# Nanobody design against thioredoxin

Target, thioredoxin: MSKFGELINAQVPVLIDFYTDWNESSVSMHPVIKDVAAALGDKAKVIKIDVDKNQELAEALRIKGLPTLMIYKEGQMIWRQSGELDANTIIGIVQEQFSL

Starting nanobody, numbered sequentially along the chain: DVQLVESGGGLVQPGGSLRLSCAASGRTSRIVAMGWFRQAPGKEREFIGAIWVRDGTKYYALSEKGRFTISRDNSKNTLYLQMNSLRPEDTAVYYCAAKARVSGSTDLEDYWGQGTLVTVSS

This is the structural model for those sequences.
Amino acid sequence: MSKFGELINAQVPVLIDFYTDWNESSVSMHPVIKDVAAALGDKAKVIKIDVDKNQELAEALRIKGLPTLMIYKEGQMIWRQSGELDANTIIGIVQEQFSL
Amino acid sequence: DVQLVESGGGLVQPGGSLRLSCAASGRTSRIVAMGWFRQAPGKEREFIGAIWVRDGTKYYALSEKGRFTISRDNSKNTLYLQMNSLRPEDTAVYYCAAKARVSGSTDLEDYWGQGTLVTVSS
């Protein structure tokens, strides 16, 4: 199983932040993602992936803009969006995935 | 390995101009982009702008509002930052960075200079 495949096969929703430090919007999202992780606790897995160190993965997922956020549930991508979002918006989107 | 050495920092009055230089050496053929960052005391490191080596495309952070210009000379081994209309809040250590290919991989790695101090004060 690939390293990425292991990351997205969690029993809780997985929020992924694809970023580069050479992009102002990506950098601005770092504290937002930290707040989201704190608010969600053990109910979700929050990870950050540097696209420069993961070029093949970024290409396979067709990452076009940064930051790009994705939510995985049961190994499947259920949502993605490029650009900045505030913490409450992201928390709400992830929380919708706690139920069927 | 890539090595980067910044120069040109110093004390300048508000409204003044300063030109920073960054000399790259080592495995410079692997460099795909070069850029400038800065870090003011007590703040996180801030992206200023970058230039792609292949096509010369430039990308600037919106916060600098057009006061800064990035360029490279024809040798492709020296990066410049022209700073105009300087303000006290521009006081920081300025870092040159290079993004380079990793041997045997499509991945990129960042290399950093040691920084040059710019102080804007009356």

All structures and binding effects described here are computed predictions, and none has been measured.

## 1. A50L and K99V

Predicted engagement of the target falls sharply with A50L and K99V. In the starting binder, Ala50 and Lys99 both lie against target Trp22, and Lys99 forms a salt bridge with target Asp52. The variant has no reliable pose. Leucine may crowd the tryptophan and valine cannot keep the charge pair, but their effects are not separated.

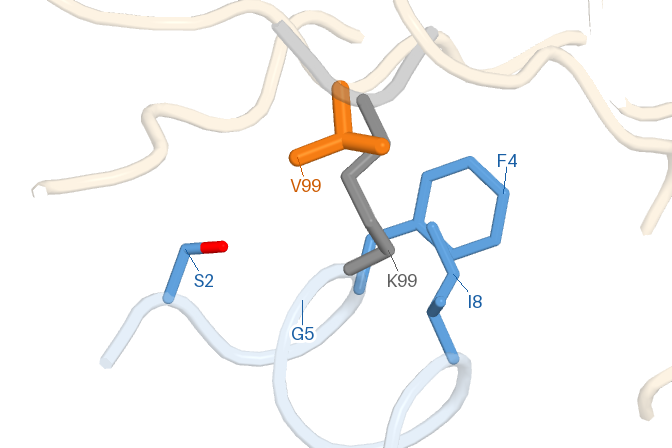
K99V, with the old side chain gray, the new one orange, and target Ser2, Phe4, Gly5 and Ile8 blue. These views use one predicted model apiece and draw its polar contacts as dashes; the text counts only contacts that most of the models share.

## 2. K99T and L108F

The pairing of K99T and L108F is predicted to be unfavorable. In the parent sequence, binder Leu108 touches target Asp52 and Gln55 and shares a backbone hydrogen bond with Asp52. The variant cannot be placed with confidence. Losing the binder's Lys99 salt bridge is a plausible cause.

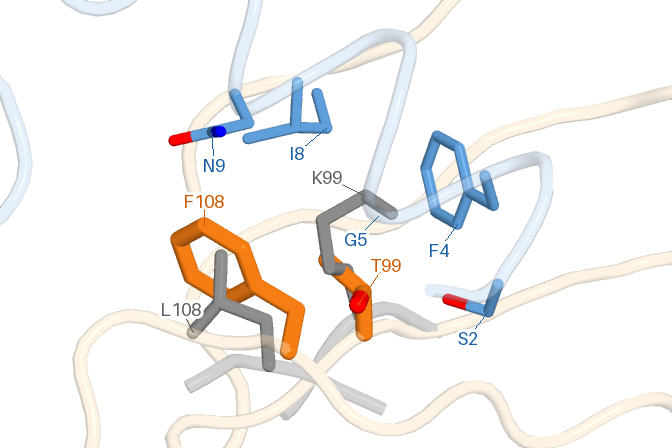
L108F and K99T with target Ser2, Phe4, Ile8 and Asn9.

## 3. G35A and T106D

For modelled binding, G35A with T106D is harmful. Binder Gly35 only grazes target Trp22, as Thr106 does target Gln55 and Glu56. With no dependable new pose, these faint contacts leave the loss unexplained.

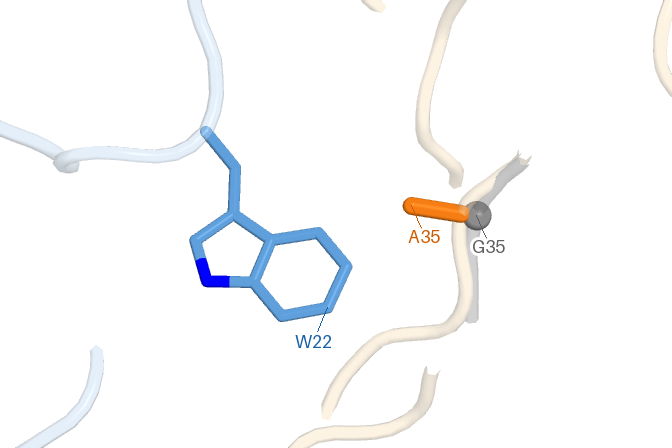
G35A with target Trp22.

## 4. Y59L and A97D

Against the parent sequence, Y59L with A97D is predicted to bind far worse. Binder Tyr59 brushes target Trp22, while Ala97 rests against it. No convincing pose emerges, perhaps because a carboxylate at position 97 is costly to bury beside an aromatic ring.

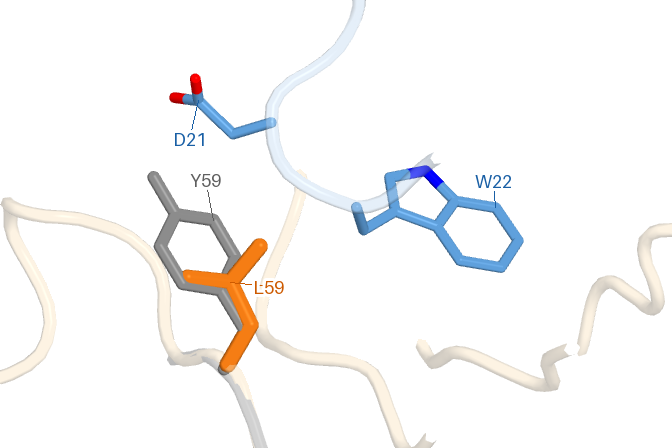
Y59L with target Asp21 and Trp22.

## 5. L108K and D110M

Consider L108K with D110M: the pair badly hurts predicted binding. Binder Asp110 touches and hydrogen-bonds to target Trp22, a bond methionine would replace poorly. Lysine also puts a charge where binder Leu108 offers nonpolar packing. Either swap could be why the pose becomes uncertain.

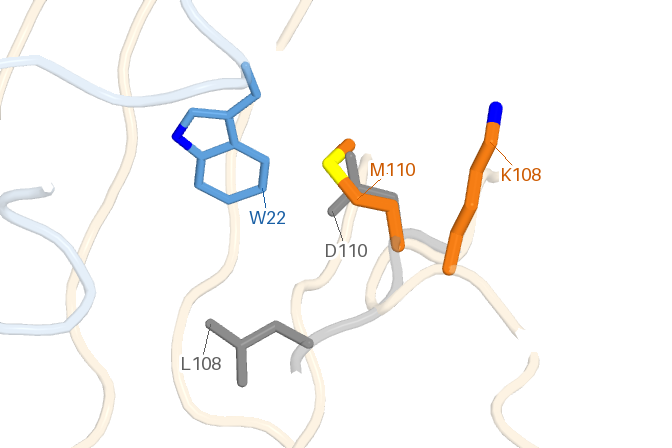
L108K and D110M with target Trp22.

## 6. G35E

Computed engagement drops steeply with G35E alone. Binder Gly35 sits at the edge of target Trp22, and the variant finds no reliable placement. This suggests that the spot cannot accommodate a long, charged side chain, even though glycine makes little contact there.

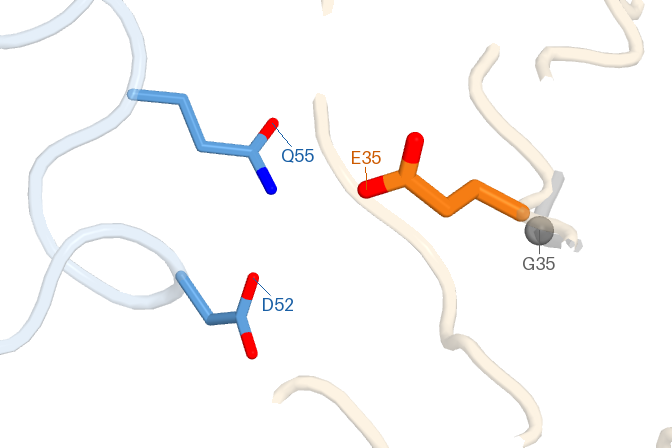
G35E with target Asp52 and Gln55.

## 7. K99F

K99F is strongly unfavorable in the prediction. Binder Lys99 offers both a hydrocarbon stem to target Trp22 and a positive tip to target Asp52. Phenylalanine supplies only nonpolar bulk and yields no trustworthy pose, so lysine's charge or flexibility probably matters.

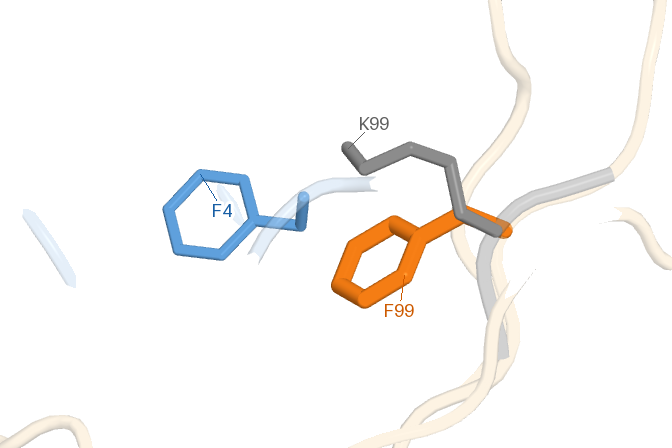
K99F with target Phe4.

## 8. L108F

For predicted binding, L108F alone is beneficial, and the variant becomes the parent sequence. Binder Phe108 lies against target Asp52 and Lys53, giving up leucine's backbone hydrogen bond and its contact with target Gln55.

The pose shifts as well. Binder Trp52 now meets target Val51 and Gln55 and hydrogen-bonds to target Asp52. Binder Leu62 loses its bond to target Glu24, and binder Asp107 its contacts with target Lys53 and Gln55. The gain may owe more to recruiting CDR2 than to the new ring itself. It also points to K99T as the liability in variant 2.

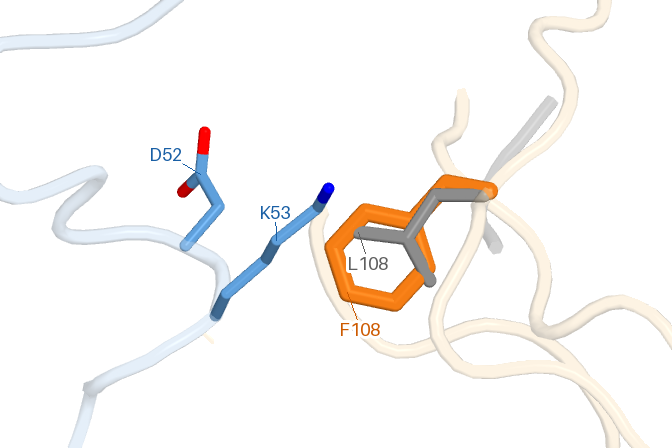
L108F with target Asp52 and Lys53.

## 9. Y59H

Compared with the new parent sequence, Y59H is modelled as far worse. In the shifted pose, binder Tyr59 rests on target Thr20 and Leu66 and hydrogen-bonds to target Asp52. The histidine variant has no dependable pose, possibly because the shorter side chain cannot span these partners.

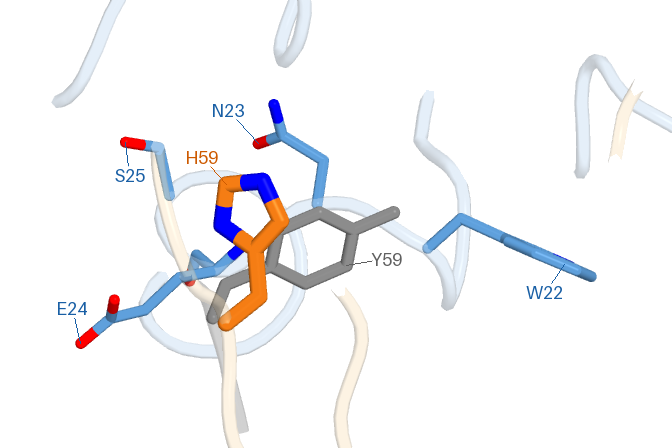
Y59H with target Trp22, Asn23, Glu24 and Ser25.

## 10. F108L and D110E

Consider F108L with D110E: the pair helps predicted binding, and both swaps are carried forward. The restored binder Leu108 touches target Asp52 and Lys53 just as phenylalanine does. Binder Glu110 keeps the hydrogen bond to target Trp22, though not aspartate's packing. Binder Tyr60 loses a backbone bond to target Lys64, and binder Leu62 leaves target Gly65 and Ser82.

These contacts do not explain the gain. However, the sequence now differs from the start only by D110E, which isolates that swap as useful. Glutamate's extra reach may allow a better bond geometry.

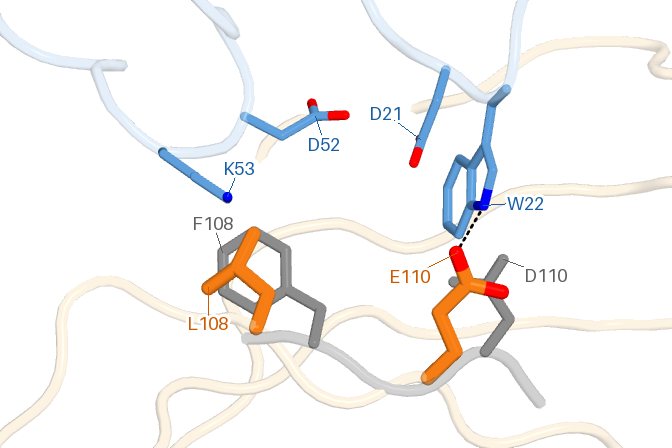
F108L and D110E with target Asp21, Trp22, Asp52 and Lys53.

## 11. W52G

Modelled engagement weakens greatly with W52G. Binder Trp52 covers target Val51, Gln55 and Ala58 and hydrogen-bonds to target Asp52. Glycine removes both the broad ring and its hydrogen-bond donor, and the binder no longer settles convincingly. The tryptophan appears to be an anchor.

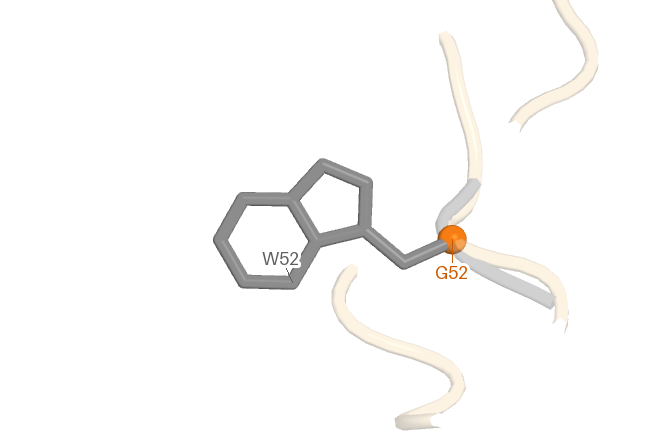
W52G, with no target residue near enough to draw.

## 12. Y59R

Y59R is computed to be unfavorable. Binder Tyr59 hydrogen-bonds to target Thr20 and Asp52 and lies against Thr20 and Leu66. Arginine instead bonds to the backbone of target Ile63 and Lys64 and leans on Lys64. These new contacts apparently do not repay the loss of tyrosine's ring and hydroxyl.

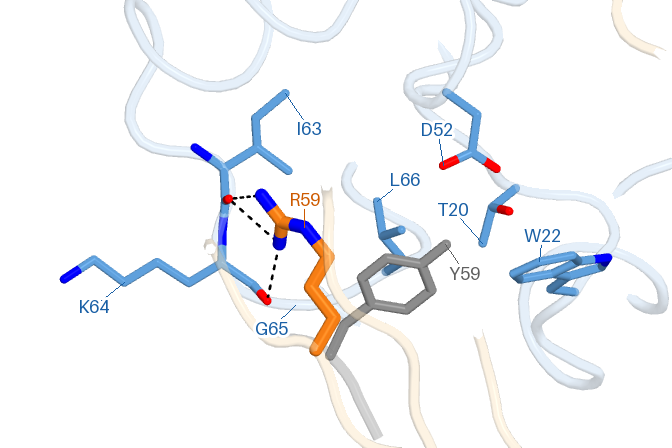
Y59R with target Thr20, Asp52, Ile63, Lys64 and Leu66.

## 13. A97L and L108R

Relative to the parent sequence, A97L with L108R is predicted to bind far worse. Binder Ala97 adjoins target Trp22, where leucine may be too large. Binder Leu108 adjoins target Asp52 and Lys53, and the latter could repel arginine. The new pose is too uncertain to distinguish these explanations.

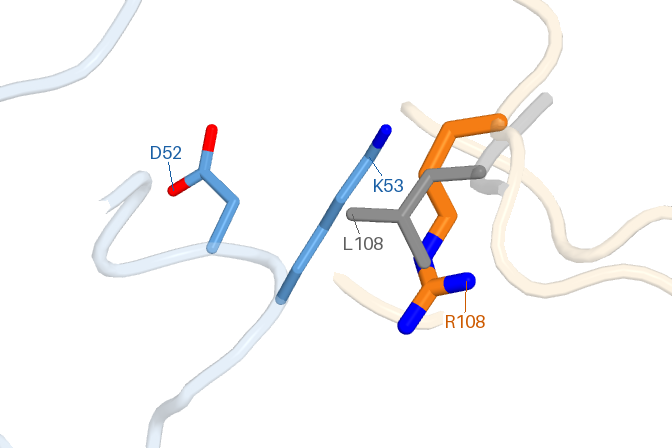
L108R with target Asp52 and Lys53.

## 14. A33T and D55T

Take A33T with D55T: the pair improves predicted binding and joins the parent sequence. Binder Thr33 keeps alanine's contact with target Trp22, adds packing against target Asp52, and hydrogen-bonds to Asp52 and Gln55. Binder Asp55 sits near the like-charged target Glu59, whereas Thr55 touches that glutamate and hydrogen-bonds to it.

Binder Trp52 and Thr57 also gain contacts with target Glu59, and binder Lys99 bonds to target Thr20, while binder Arg54 leaves target Glu56. Small hydroxyl side chains seem to suit this acidic surface, and relief of charge repulsion probably helps, but neither swap is tested alone.

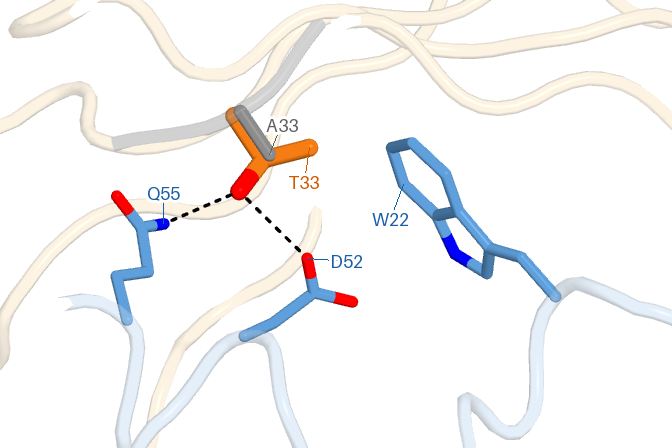
A33T with target Trp22, Asp52 and Gln55.

## 15. G35D and E110K

Expected engagement declines sharply with G35D and E110K. Binder Lys110 stays against target Trp22 and gains a salt bridge with target Asp21, but loses glutamate's hydrogen bond to the tryptophan. Binder Asp35 finds no steady partner.

Although binder Thr57, Tyr59 and Leu62 gain packing, binder Thr33 loses its contact with target Trp22 and its bond to target Asp52, and binder Val32 loses its backbone bond to target Gln55. The new salt bridge seemingly cannot offset this disruption, which either swap could cause.

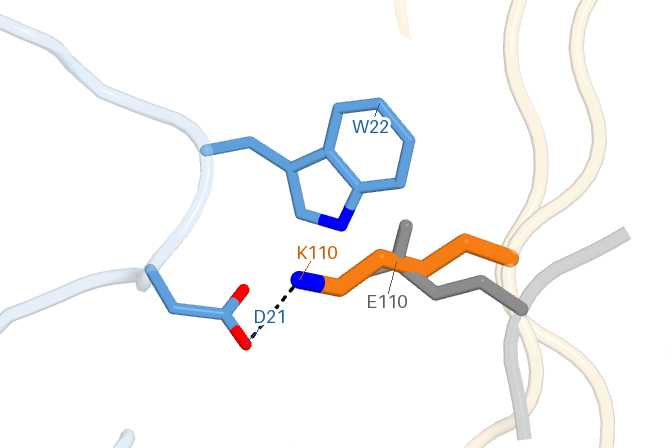
E110K with target Asp21 and Trp22.

## 16. W52F and E110V

W52F with E110V is unfavorable for predicted binding. Binder Phe52 still touches target Val51 and Gln55, but misses Ala58 and Glu59 and has no donor for target Asp52. Binder Val110 hardly reaches target Trp22 and cannot replace glutamate's hydrogen bond.

Binder Arg54 gains a salt bridge with target Glu56, while binder Phe47 and Thr55 lose bonds to target Glu24 and Glu59, respectively. Both swaps remove a hydrogen bond and some packing, so both may contribute.

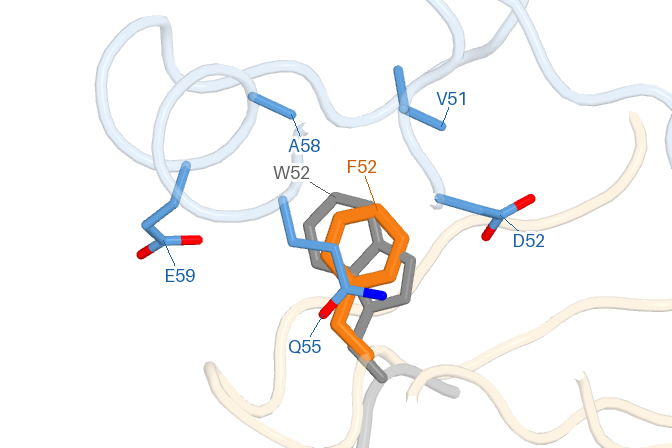
W52F with target Val51, Asp52, Gln55, Ala58 and Glu59.

## Final design and target preferences

The best design is variant 14, which carries A33T, D55T and D110E. It is predicted to bind far better than the start, with moderate confidence in the modelled interface.

Final nanobody: DVQLVESGGGLVQPGGSLRLSCAASGRTSRIVTMGWFRQAPGKEREFIGAIWVRTGTKYYALSEKGRFTISRDNSKNTLYLQMNSLRPEDTAVYYCAAKARVSGSTDLEEYWGQGTLVTVSS

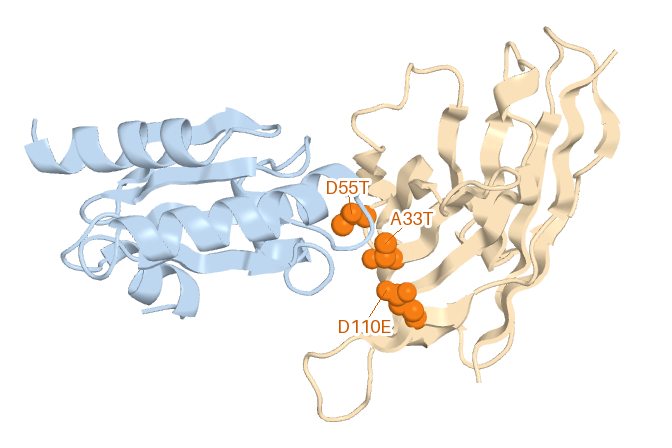
The final complex, with the target pale blue, the binder pale orange, and side chains that differ from the start as orange spheres.

The predictions favor a binder that surrounds target Trp22 and supplies polar partners to target Asp52. Binder Thr33, Phe37, Phe47, Ala50, Ala97, Lys99 and Glu110 line the tryptophan, with glutamate preferred over aspartate as its hydrogen-bond partner. Target Asp52 takes a salt bridge from binder Lys99 and hydrogen bonds from binder Thr33, Trp52 and Tyr59.

At binder positions 52 and 59, the models favor large aromatics that can also hydrogen-bond. Binder position 108 accepts leucine or phenylalanine against target Asp52 and Lys53, and neutral threonines at binder positions 55 and 57 suit target Glu59.

The predictions argue against replacing binder Lys99, Trp52 or Tyr59, or putting an acid in place of Gly35. On the weaker evidence of paired swaps, they also discourage larger side chains at binder positions 50 and 97, a positive charge at 108, an acid at 55, and loss of the carboxylate at 110.